The target is large ribosomal subunit protein bL12 from Parabacteroides distasonis. Its site is a largely helical surface in the C-terminal region, where charged side chains lie among hydrophobic ones.

Target sequence: MADLKAFAEQLVNLTVKEVSELATILKEEYGIEPAAAAVAVAGPAAGGAAAAAEEKTSFDVVLKAAGANKLAIVKLVKELTGLGLKEAKDMVDSAPSAIKEGIAKADAEAMKKQLEEAGAEVELK

Starting antibody Fv: VH: QVQLVQSGAEVKKPGASVKVSCKAFGYSPTSLYMHWVRQAPGQGLEWVGWINTLFGTTNYAQKFQGRVTMTRDTSISTAYMELSRLRSDDTAVYYCARELLNEGSEWIWGQGTMVTVSS VL: DIQMTQSPSSVSASVGDRVTIACRASESIELGLNWYQQRPGKAPQLLIYAASNLASGVPSRFSGSGSGTDFTLTINSLQPEDFATYYCQQEIDTRYTFGGGTKLEIK

Co-folded model of the target and the binder:
Amino acid sequence: MADLKAFAEQLVNLTVKEVSELATILKEEYGIEPAAAAVAVAGPAAGGAAAAAEEKTSFDVVLKAAGANKLAIVKLVKELTGLGLKEAKDMVDSAPSAIKEGIAKADAEAMKKQLEEAGAEVELK
Amino acid sequence: QVQLVQSGAEVKKPGASVKVSCKAFGYSPTSLYMHWVRQAPGQGLEWVGWINTLFGTTNYAQKFQGRVTMTRDTSISTAYMELSRLRSDDTAVYYCARELLNEGSEWIWGQGTMVTVSS
Amino acid sequence: DIQMTQSPSSVSASVGDRVTIACRASESIELGLNWYQQRPGKAPQLLIYAASNLASGVPSRFSGSGSGTDFTLTINSLQPEDFATYYCQQEIDTRYTFGGGTKLEIK
Repeated sequence: MADLKAFAEQLVNLTVKEVSELATILKEEYGIEPAAAAVAVAGPAAGGAAAAAEEKTSFDVVLKAAGANKLAIVKLVKELTGLGLKEAKDMVDSAPSAIKEGIAKADAEAMKKQLEEAGAEVELK
Repeated sequence: QVQLVQSGAEVKKPGASVKVSCKAFGYSPTSLYMHWVRQAPGQGLEWVGWINTLFGTTNYAQKFQGRVTMTRDTSISTAYMELSRLRSDDTAVYYCARELLNEGSEWIWGQGTMVTVSS
Repeated sequence: DIQMTQSPSSVSASVGDRVTIACRASESIELGLNWYQQRPGKAPQLLIYAASNLASGVPSRFSGSGSGTDFTLTINSLQPEDFATYYCQQEIDTRYTFGGGTKLEIK
């Protein structure tokens, strides 16, 4: 019960390829398959369609510009990425740059909000 | 502006645990980290650790590893620090603190929670 | 954890003096050093970031230098408001450690 949030966070940060591999493991080891949609339209294209749907739930956070308060953005990027100070500064200096890739919509929007509140220009892709 | 309000003073015996809360009020660009810093009477600042309030991940000073647990409840904007197996040398004022992300930046401090450990 | 050692632990000086405060890290922190000023009863305030860059609004009489393990905060022509405790603090990684502090007192 208490582990569900942590597990959900791990799941939403998986890449499309990782999600596909997990689905295979679930099917092969536990007999768990995708819902009835897989029966009706299953195939490589359905896998691709599922990958496309994962792209809608998987976003890149792109720092377009740091704005007037570059120090604040560097510190925030350091905290959002878990990188060291030098790496965070390099990312900000290299804007436009992707500071996080392949993350859940909710996390991407939260990061975008934090960065924009500190004065940055941010785009989700 | 941001304010941090902490739970009240605690008196504990050696071997007990204490859990201090820190509720954030206000709106301002701040660090994602809620830091916990302690200051024993007449001593300097000692960093205990931080919790990333967005992700819930933590980082603790080595001397507190295994004795400290930091958590947060984002629905009520509250962070917690729990210190276990208390010793007399854990007697200190425990602060939550958060850095403002601006050019005149400073730590925004809670009012402090005195934790006294005595038999 | 990276240990930060400040010296001296206190210094007594007069308005107009130049004061130098040293900070030594137990291992290289490159330029990942900040300097903070703490007046009695006040929160610390950032003076210097990345070893040598003045924070916004900090007077030019403050300067920082050094890299690697040895760092210096210099205050030229002390003013009455400069009598406070100064801390170095490393943030090269995701851990934060403070020096023990240097109390600057009026002579």

Binder residues are marked HC (heavy chain) or LC (light chain), and unmarked residues belong to the target. Numbering is sequential along each chain. All structures and binding outcomes here are computed predictions, and none has been measured.

Initially, the HC surrounds E79, which hydrogen bonds with HC S31, the HC L32 backbone and, through its own backbone, HC N52. HC E99 forms a salt bridge with K75, while LC Y96 and the LC D93 backbone hydrogen bond with K78.

## Mutant 1

The substitutions are Y to E at HC position 33, I to L at LC position 92 and Y to L at LC position 96. The modelled interface deteriorates, and the starting Fv remains the working design. Like the tyrosine, HC E33 lies against E79, so its new salt bridge with K78 comes with possible repulsion. LC L96 lacks the hydroxyl that bonded to K78. Either cost could contribute.

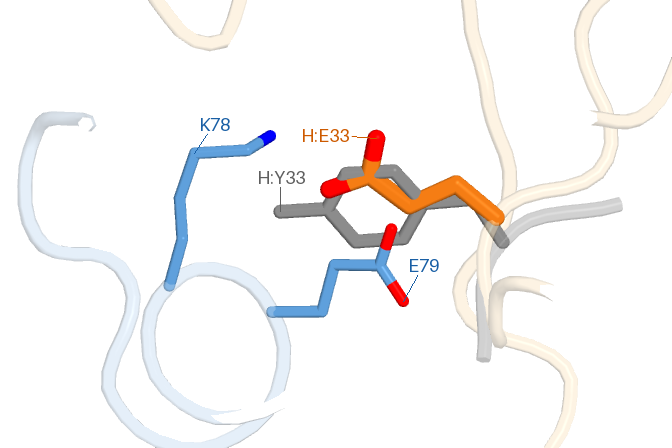
Y to E at HC position 33 beside K78 and E79, with the old side chain gray, the new one orange and target residues blue. The close-ups each come from a single predicted structure, whose polar contacts are dashed; the text counts only contacts that most of the models share.

## Mutant 2

With F to L at HC position 55, the modelled interface improves. This CDR-H2 residue keeps its packing against L80 but gives up D107 and M111. The contacts do not explain the gain, though a smaller side chain may settle more easily in this background. The substitution enters the working design.

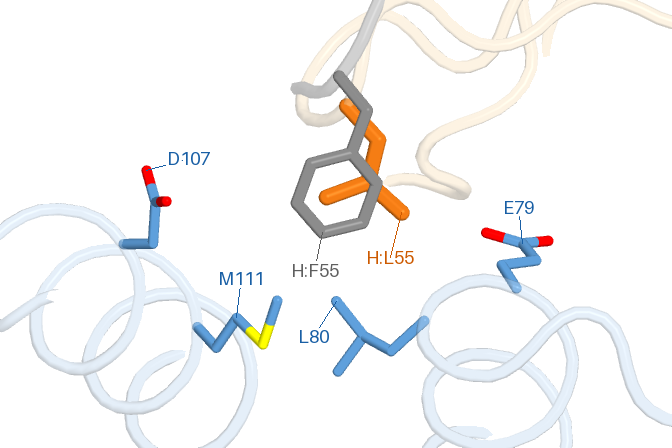
F to L at HC position 55, near L80, D107 and M111.

## Mutant 3

L to R at HC position 32, Y to D at HC position 33 and L to D at LC position 31 make the modelled interface deteriorate sharply. In CDR-H1, HC L32 packs against L76, E79, L80 and Q114, whereas the arginine here only grazes Q114. HC D33 puts negative charge beside E79, which loses its hydrogen bonds with HC S31 and HC N52. Disruption around E79 is a plausible cause.

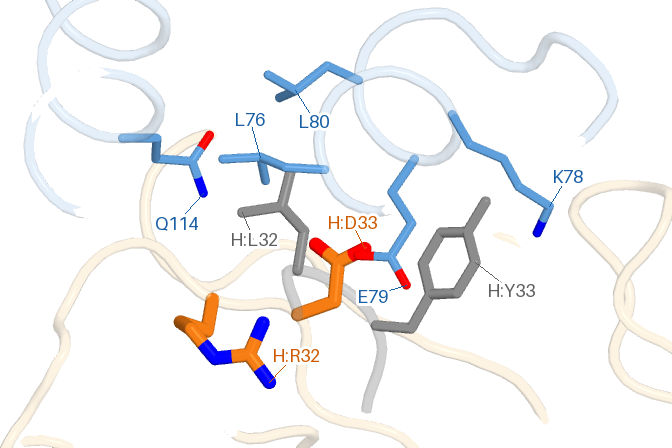
L to R at HC position 32 and Y to D at HC position 33, near L76, E79 and Q114.

## Mutant 4

This mutant combines L to Y at HC position 54, L to W at HC position 55 and I to V at LC position 92. The modelled interface deteriorates. The aromatic rings reach A110, D107 and M111, and LC V92 gains a backbone hydrogen bond with L85. However, HC W55 leaves L80, and HC L32 and HC N52 lose contacts with E79, suggesting that the added bulk displaces neighbouring residues.

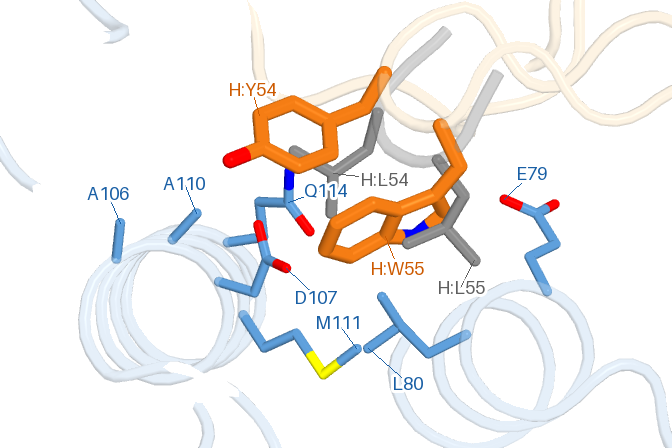
L to Y at HC position 54 and L to W at HC position 55, near D107, A110 and M111.

## Mutant 5

After L to K at HC position 32, Y to H at HC position 33 and E to D at LC position 91, the modelled interface deteriorates severely. The binder cannot be placed reliably, so its new contacts are unknown. Losing the HC L32 packing may contribute.

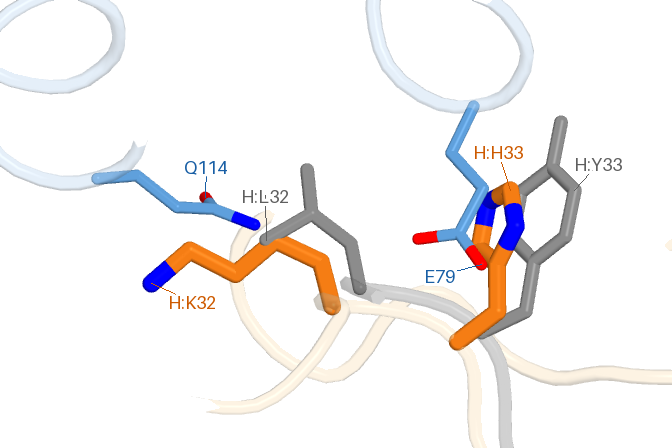
L to K at HC position 32 and Y to H at HC position 33, near E79 and Q114, with the old binder overlaid on the new pose.

## Mutant 6

Y to D at HC position 33 is made alone, and the modelled interface deteriorates. Aspartate still packs against E79, but HC S31 loses its hydrogen bond there and HC L101 leaves K75. Uncompensated repulsion between the carboxylates is a likely reason.

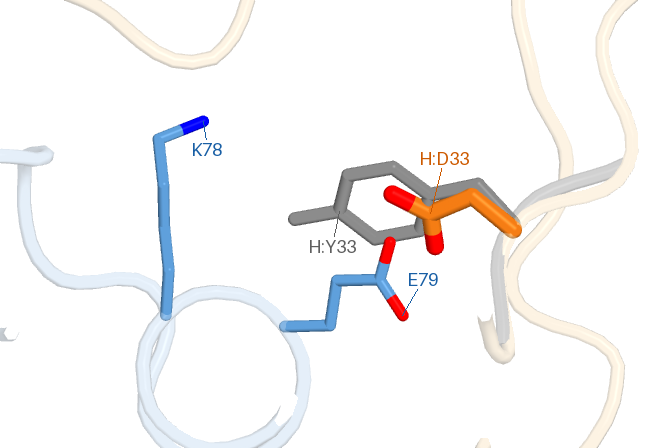
Y to D at HC position 33, beside K78 and E79.

## Mutant 7

The substitutions are L to V at HC position 101, E to R at LC position 91 and D to Q at LC position 93. The modelled interface deteriorates greatly, and the pose changes. In CDR-H3, HC L101 covers A72, K75 and L76, while the shorter valine meets N69 and A118. Both LC substitutions remove acids near K75 and K78, probably a poorer match for these lysines.

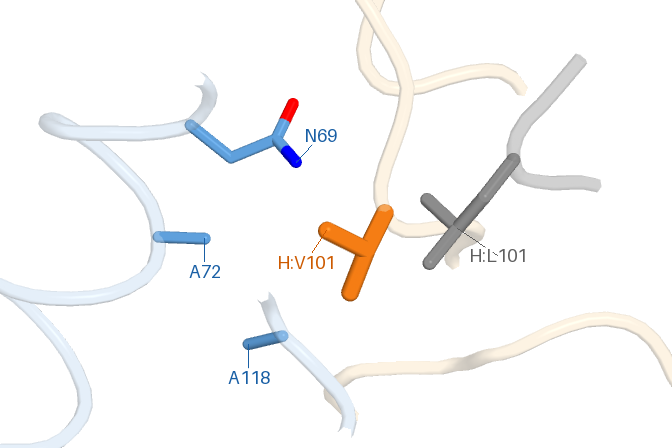
L to V at HC position 101, near N69, A72 and A118, with the old binder overlaid on the new pose.

## Mutant 8

With Y to N at HC position 33, L to Y at HC position 55 and I to V at LC position 92, the modelled interface deteriorates slightly. HC N33 retains packing against E79, HC Y55 adds M111, and LC V92 forms a backbone hydrogen bond with L85. These apparently useful contacts leave the decline unexplained.

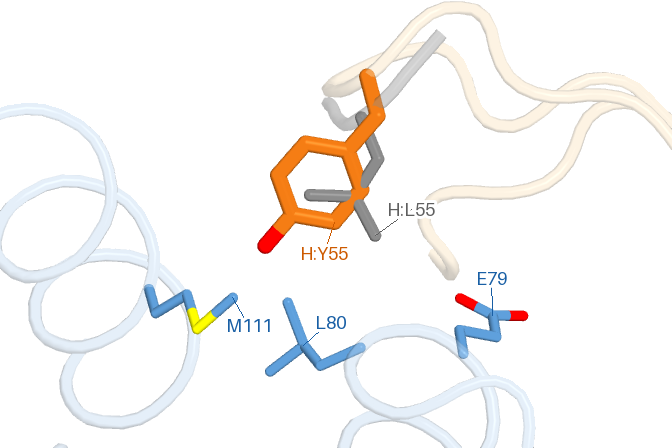
L to Y at HC position 55, near E79, L80 and M111.

## Mutant 9

I to F at LC position 92 leaves the modelled interface essentially unchanged, and the working design is kept. Where isoleucine skims G84 and L85, this CDR-L3 phenylalanine packs against L85 and bonds to K78 through its backbone. Lost contacts between LC Y96 and K78, and between HC L101 and K75, may offset the gain.

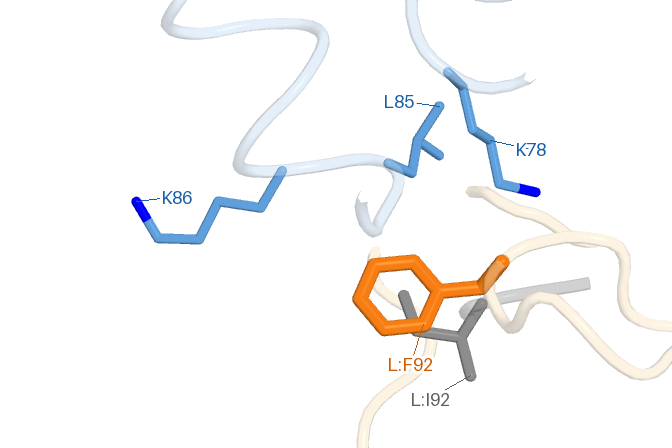
I to F at LC position 92, near K78, L85 and K86.

## Mutant 10

The single substitution L to H at HC position 32 makes the modelled interface deteriorate severely. No dependable pose emerges. The rigid, polar ring presumably cannot reproduce the fit of leucine among L76, E79, L80 and Q114.

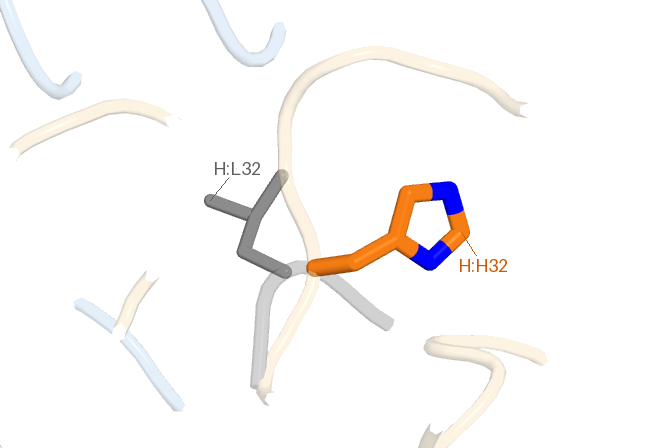
L to H at HC position 32, with the old binder overlaid on the new pose and no target residue close enough to draw.

## Mutant 11

On changing S to R at HC position 31, the modelled interface deteriorates sharply. A salt bridge replaces the hydrogen bond to E79, but the long cationic side chain also approaches K75, and CDR-H3 loses contacts with N69, A72 and K75. Crowding and repulsion seem to outweigh the new ion pair.

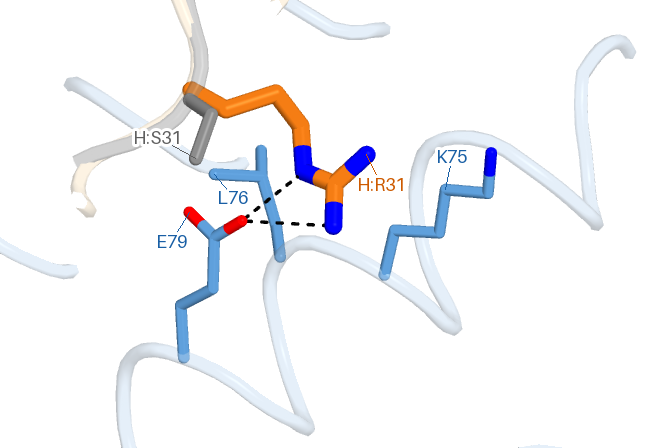
S to R at HC position 31, near K75 and E79, with the old binder overlaid on the new pose.

## Mutant 12

The HC receives P to V at position 29, T to F at position 30 and N to H at position 52. The modelled interface deteriorates. Each residue keeps its partner (A118, loosely L76, and the E79 backbone, respectively), so the direct contacts offer no explanation. Altered loop shape, or the approach of LC E30 to E87, may matter.

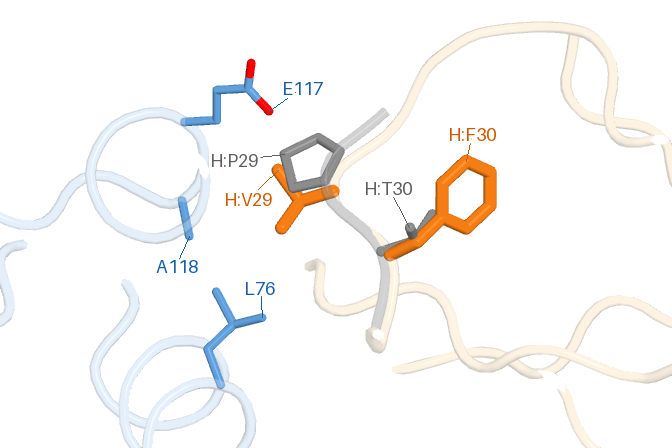
P to V at HC position 29 and T to F at HC position 30, near L76, E117 and A118.

## Mutant 13

E to L at HC position 99 accompanies L to D at LC position 31 and I to F at LC position 92. The modelled interface deteriorates greatly, leaving the binder's placement uncertain. Leucine cannot form the salt bridge that HC E99 makes with K75, a likely cost, although LC D31 may also contribute.

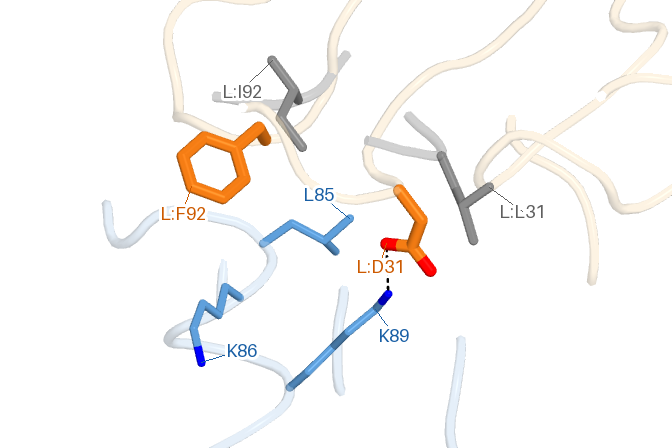
I to F at LC position 92 and L to D at LC position 31, with L85, K86 and K89.

## Mutant 14

With S to G at HC position 31, L to F at HC position 55 and I to F at LC position 92, the modelled interface improves slightly. HC G31 gives up the hydrogen bond to E79, while the restored HC F55 regains M111. LC F92 packs against K86 and pairs its backbone with that of L85, and LC E30 forms a salt bridge with K86. No single substitution can be credited, and all three enter the working design.

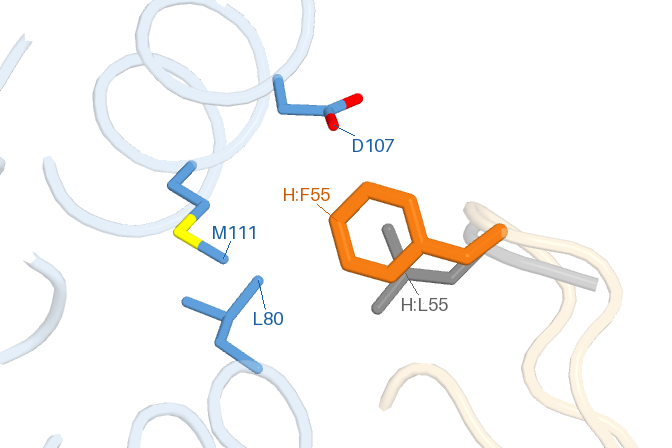
L to F at HC position 55, near L80, D107 and M111, with the old binder overlaid on the new pose.

## Mutant 15

The HC substitutions G to S at position 31, Y to F at position 33 and G to L at position 104 make the modelled interface deteriorate sharply. HC S31 recovers its bond to E79, and HC F33 preserves the packing there. However, K75 loses hydrogen bonds with the HC G104 backbone and HC S105, suggesting that glycine permits a CDR-H3 shape that leucine disfavors.

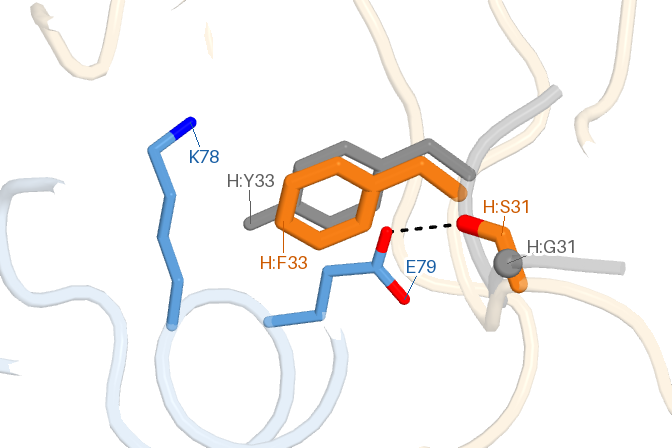
Y to F at HC position 33 and G to S at HC position 31, beside K78 and E79.

## Mutant 16

This mutant carries E to W at HC position 99, D to K at LC position 93 and T to V at LC position 94. The modelled interface deteriorates. Tryptophan packs against A72, K75 and E79 but forfeits the K75 salt bridge. The LC residues lose a backbone hydrogen bond to K78 and packing against L83. The added aromatic surface apparently cannot cover these losses.

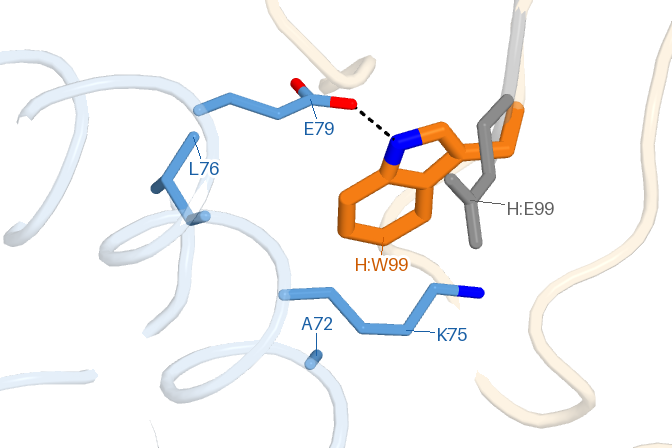
E to W at HC position 99, near A72, K75 and E79, with the old binder overlaid on the new pose.

## Mutant 17

The HC receives L to R at position 32, Y to D at position 33 and W to N at position 50. The modelled interface improves, and all three enter the working design. HC R32 trades most of the leucine's packing for a salt bridge with E79, retaining Q114. Its charge may offset that of HC D33, whose backbone now bonds to E79. Neither residue at HC position 50 makes a lasting target contact.

The same arginine and aspartate fare badly in mutant 3. Here they accompany HC G31, HC N50, HC F55 and LC F92, without LC D31. These surroundings may let the arginine reach E79, but the decisive difference is not isolated.

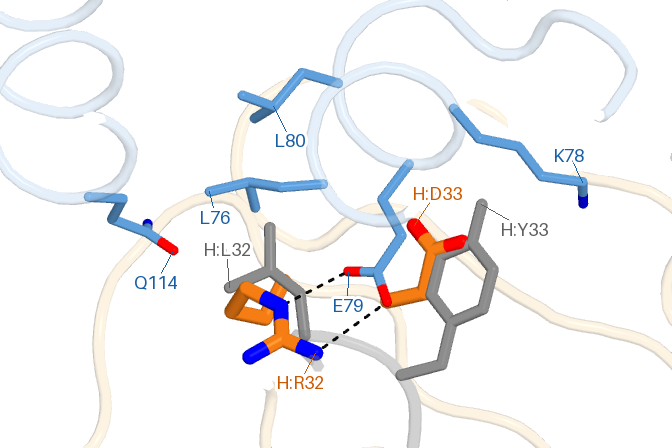
L to R at HC position 32 and Y to D at HC position 33, near L76, E79 and Q114.

## Final design

Mutant 17 is the best design overall: VH: QVQLVQSGAEVKKPGASVKVSCKAFGYSPTGRDMHWVRQAPGQGLEWVGNINTLFGTTNYAQKFQGRVTMTRDTSISTAYMELSRLRSDDTAVYYCARELLNEGSEWIWGQGTMVTVSS VL: DIQMTQSPSSVSASVGDRVTIACRASESIELGLNWYQQRPGKAPQLLIYAASNLASGVPSRFSGSGSGTDFTLTINSLQPEDFATYYCQQEFDTRYTFGGGTKLEIK

Its modelled interface improves greatly on the start and is predicted with confidence. It differs by HC G31, HC R32, HC D33, HC N50 and LC F92.

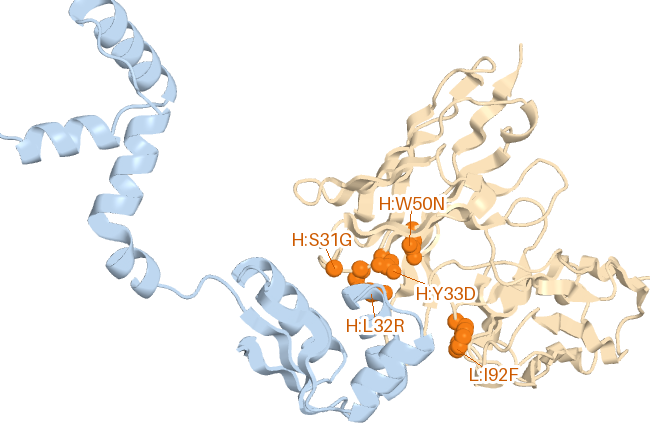
The final complex, with the target pale blue, the binder pale orange and side chains that differ from the start as orange spheres.

The predictions favor a binder that engages both E79 and the lysines K75 and K78. E79 is served by a hydrogen bond from HC N52 and by either a packing leucine at HC position 32 or, in suitable surroundings, a salt-bridging arginine. K75 suits acids at HC position 99 and LC position 91, with HC L101 packed alongside and HC G104 retained. K78 takes hydrogen bonds from LC Y96 and the LC D93 backbone. Hydrophobic side chains cover the flanks, HC L54 and HC F55 around A110 and M111, and LC F92 against L85 and K86.

The predictions disfavor arginine at HC position 31, histidine at HC position 32 and an uncompensated acid at HC position 33. Less directly, they argue against removing the acids facing K75 or enlarging HC positions 54 and 55 together. They do not consistently reward extra contacts, and substitutions that fare poorly in one background can be favored in another.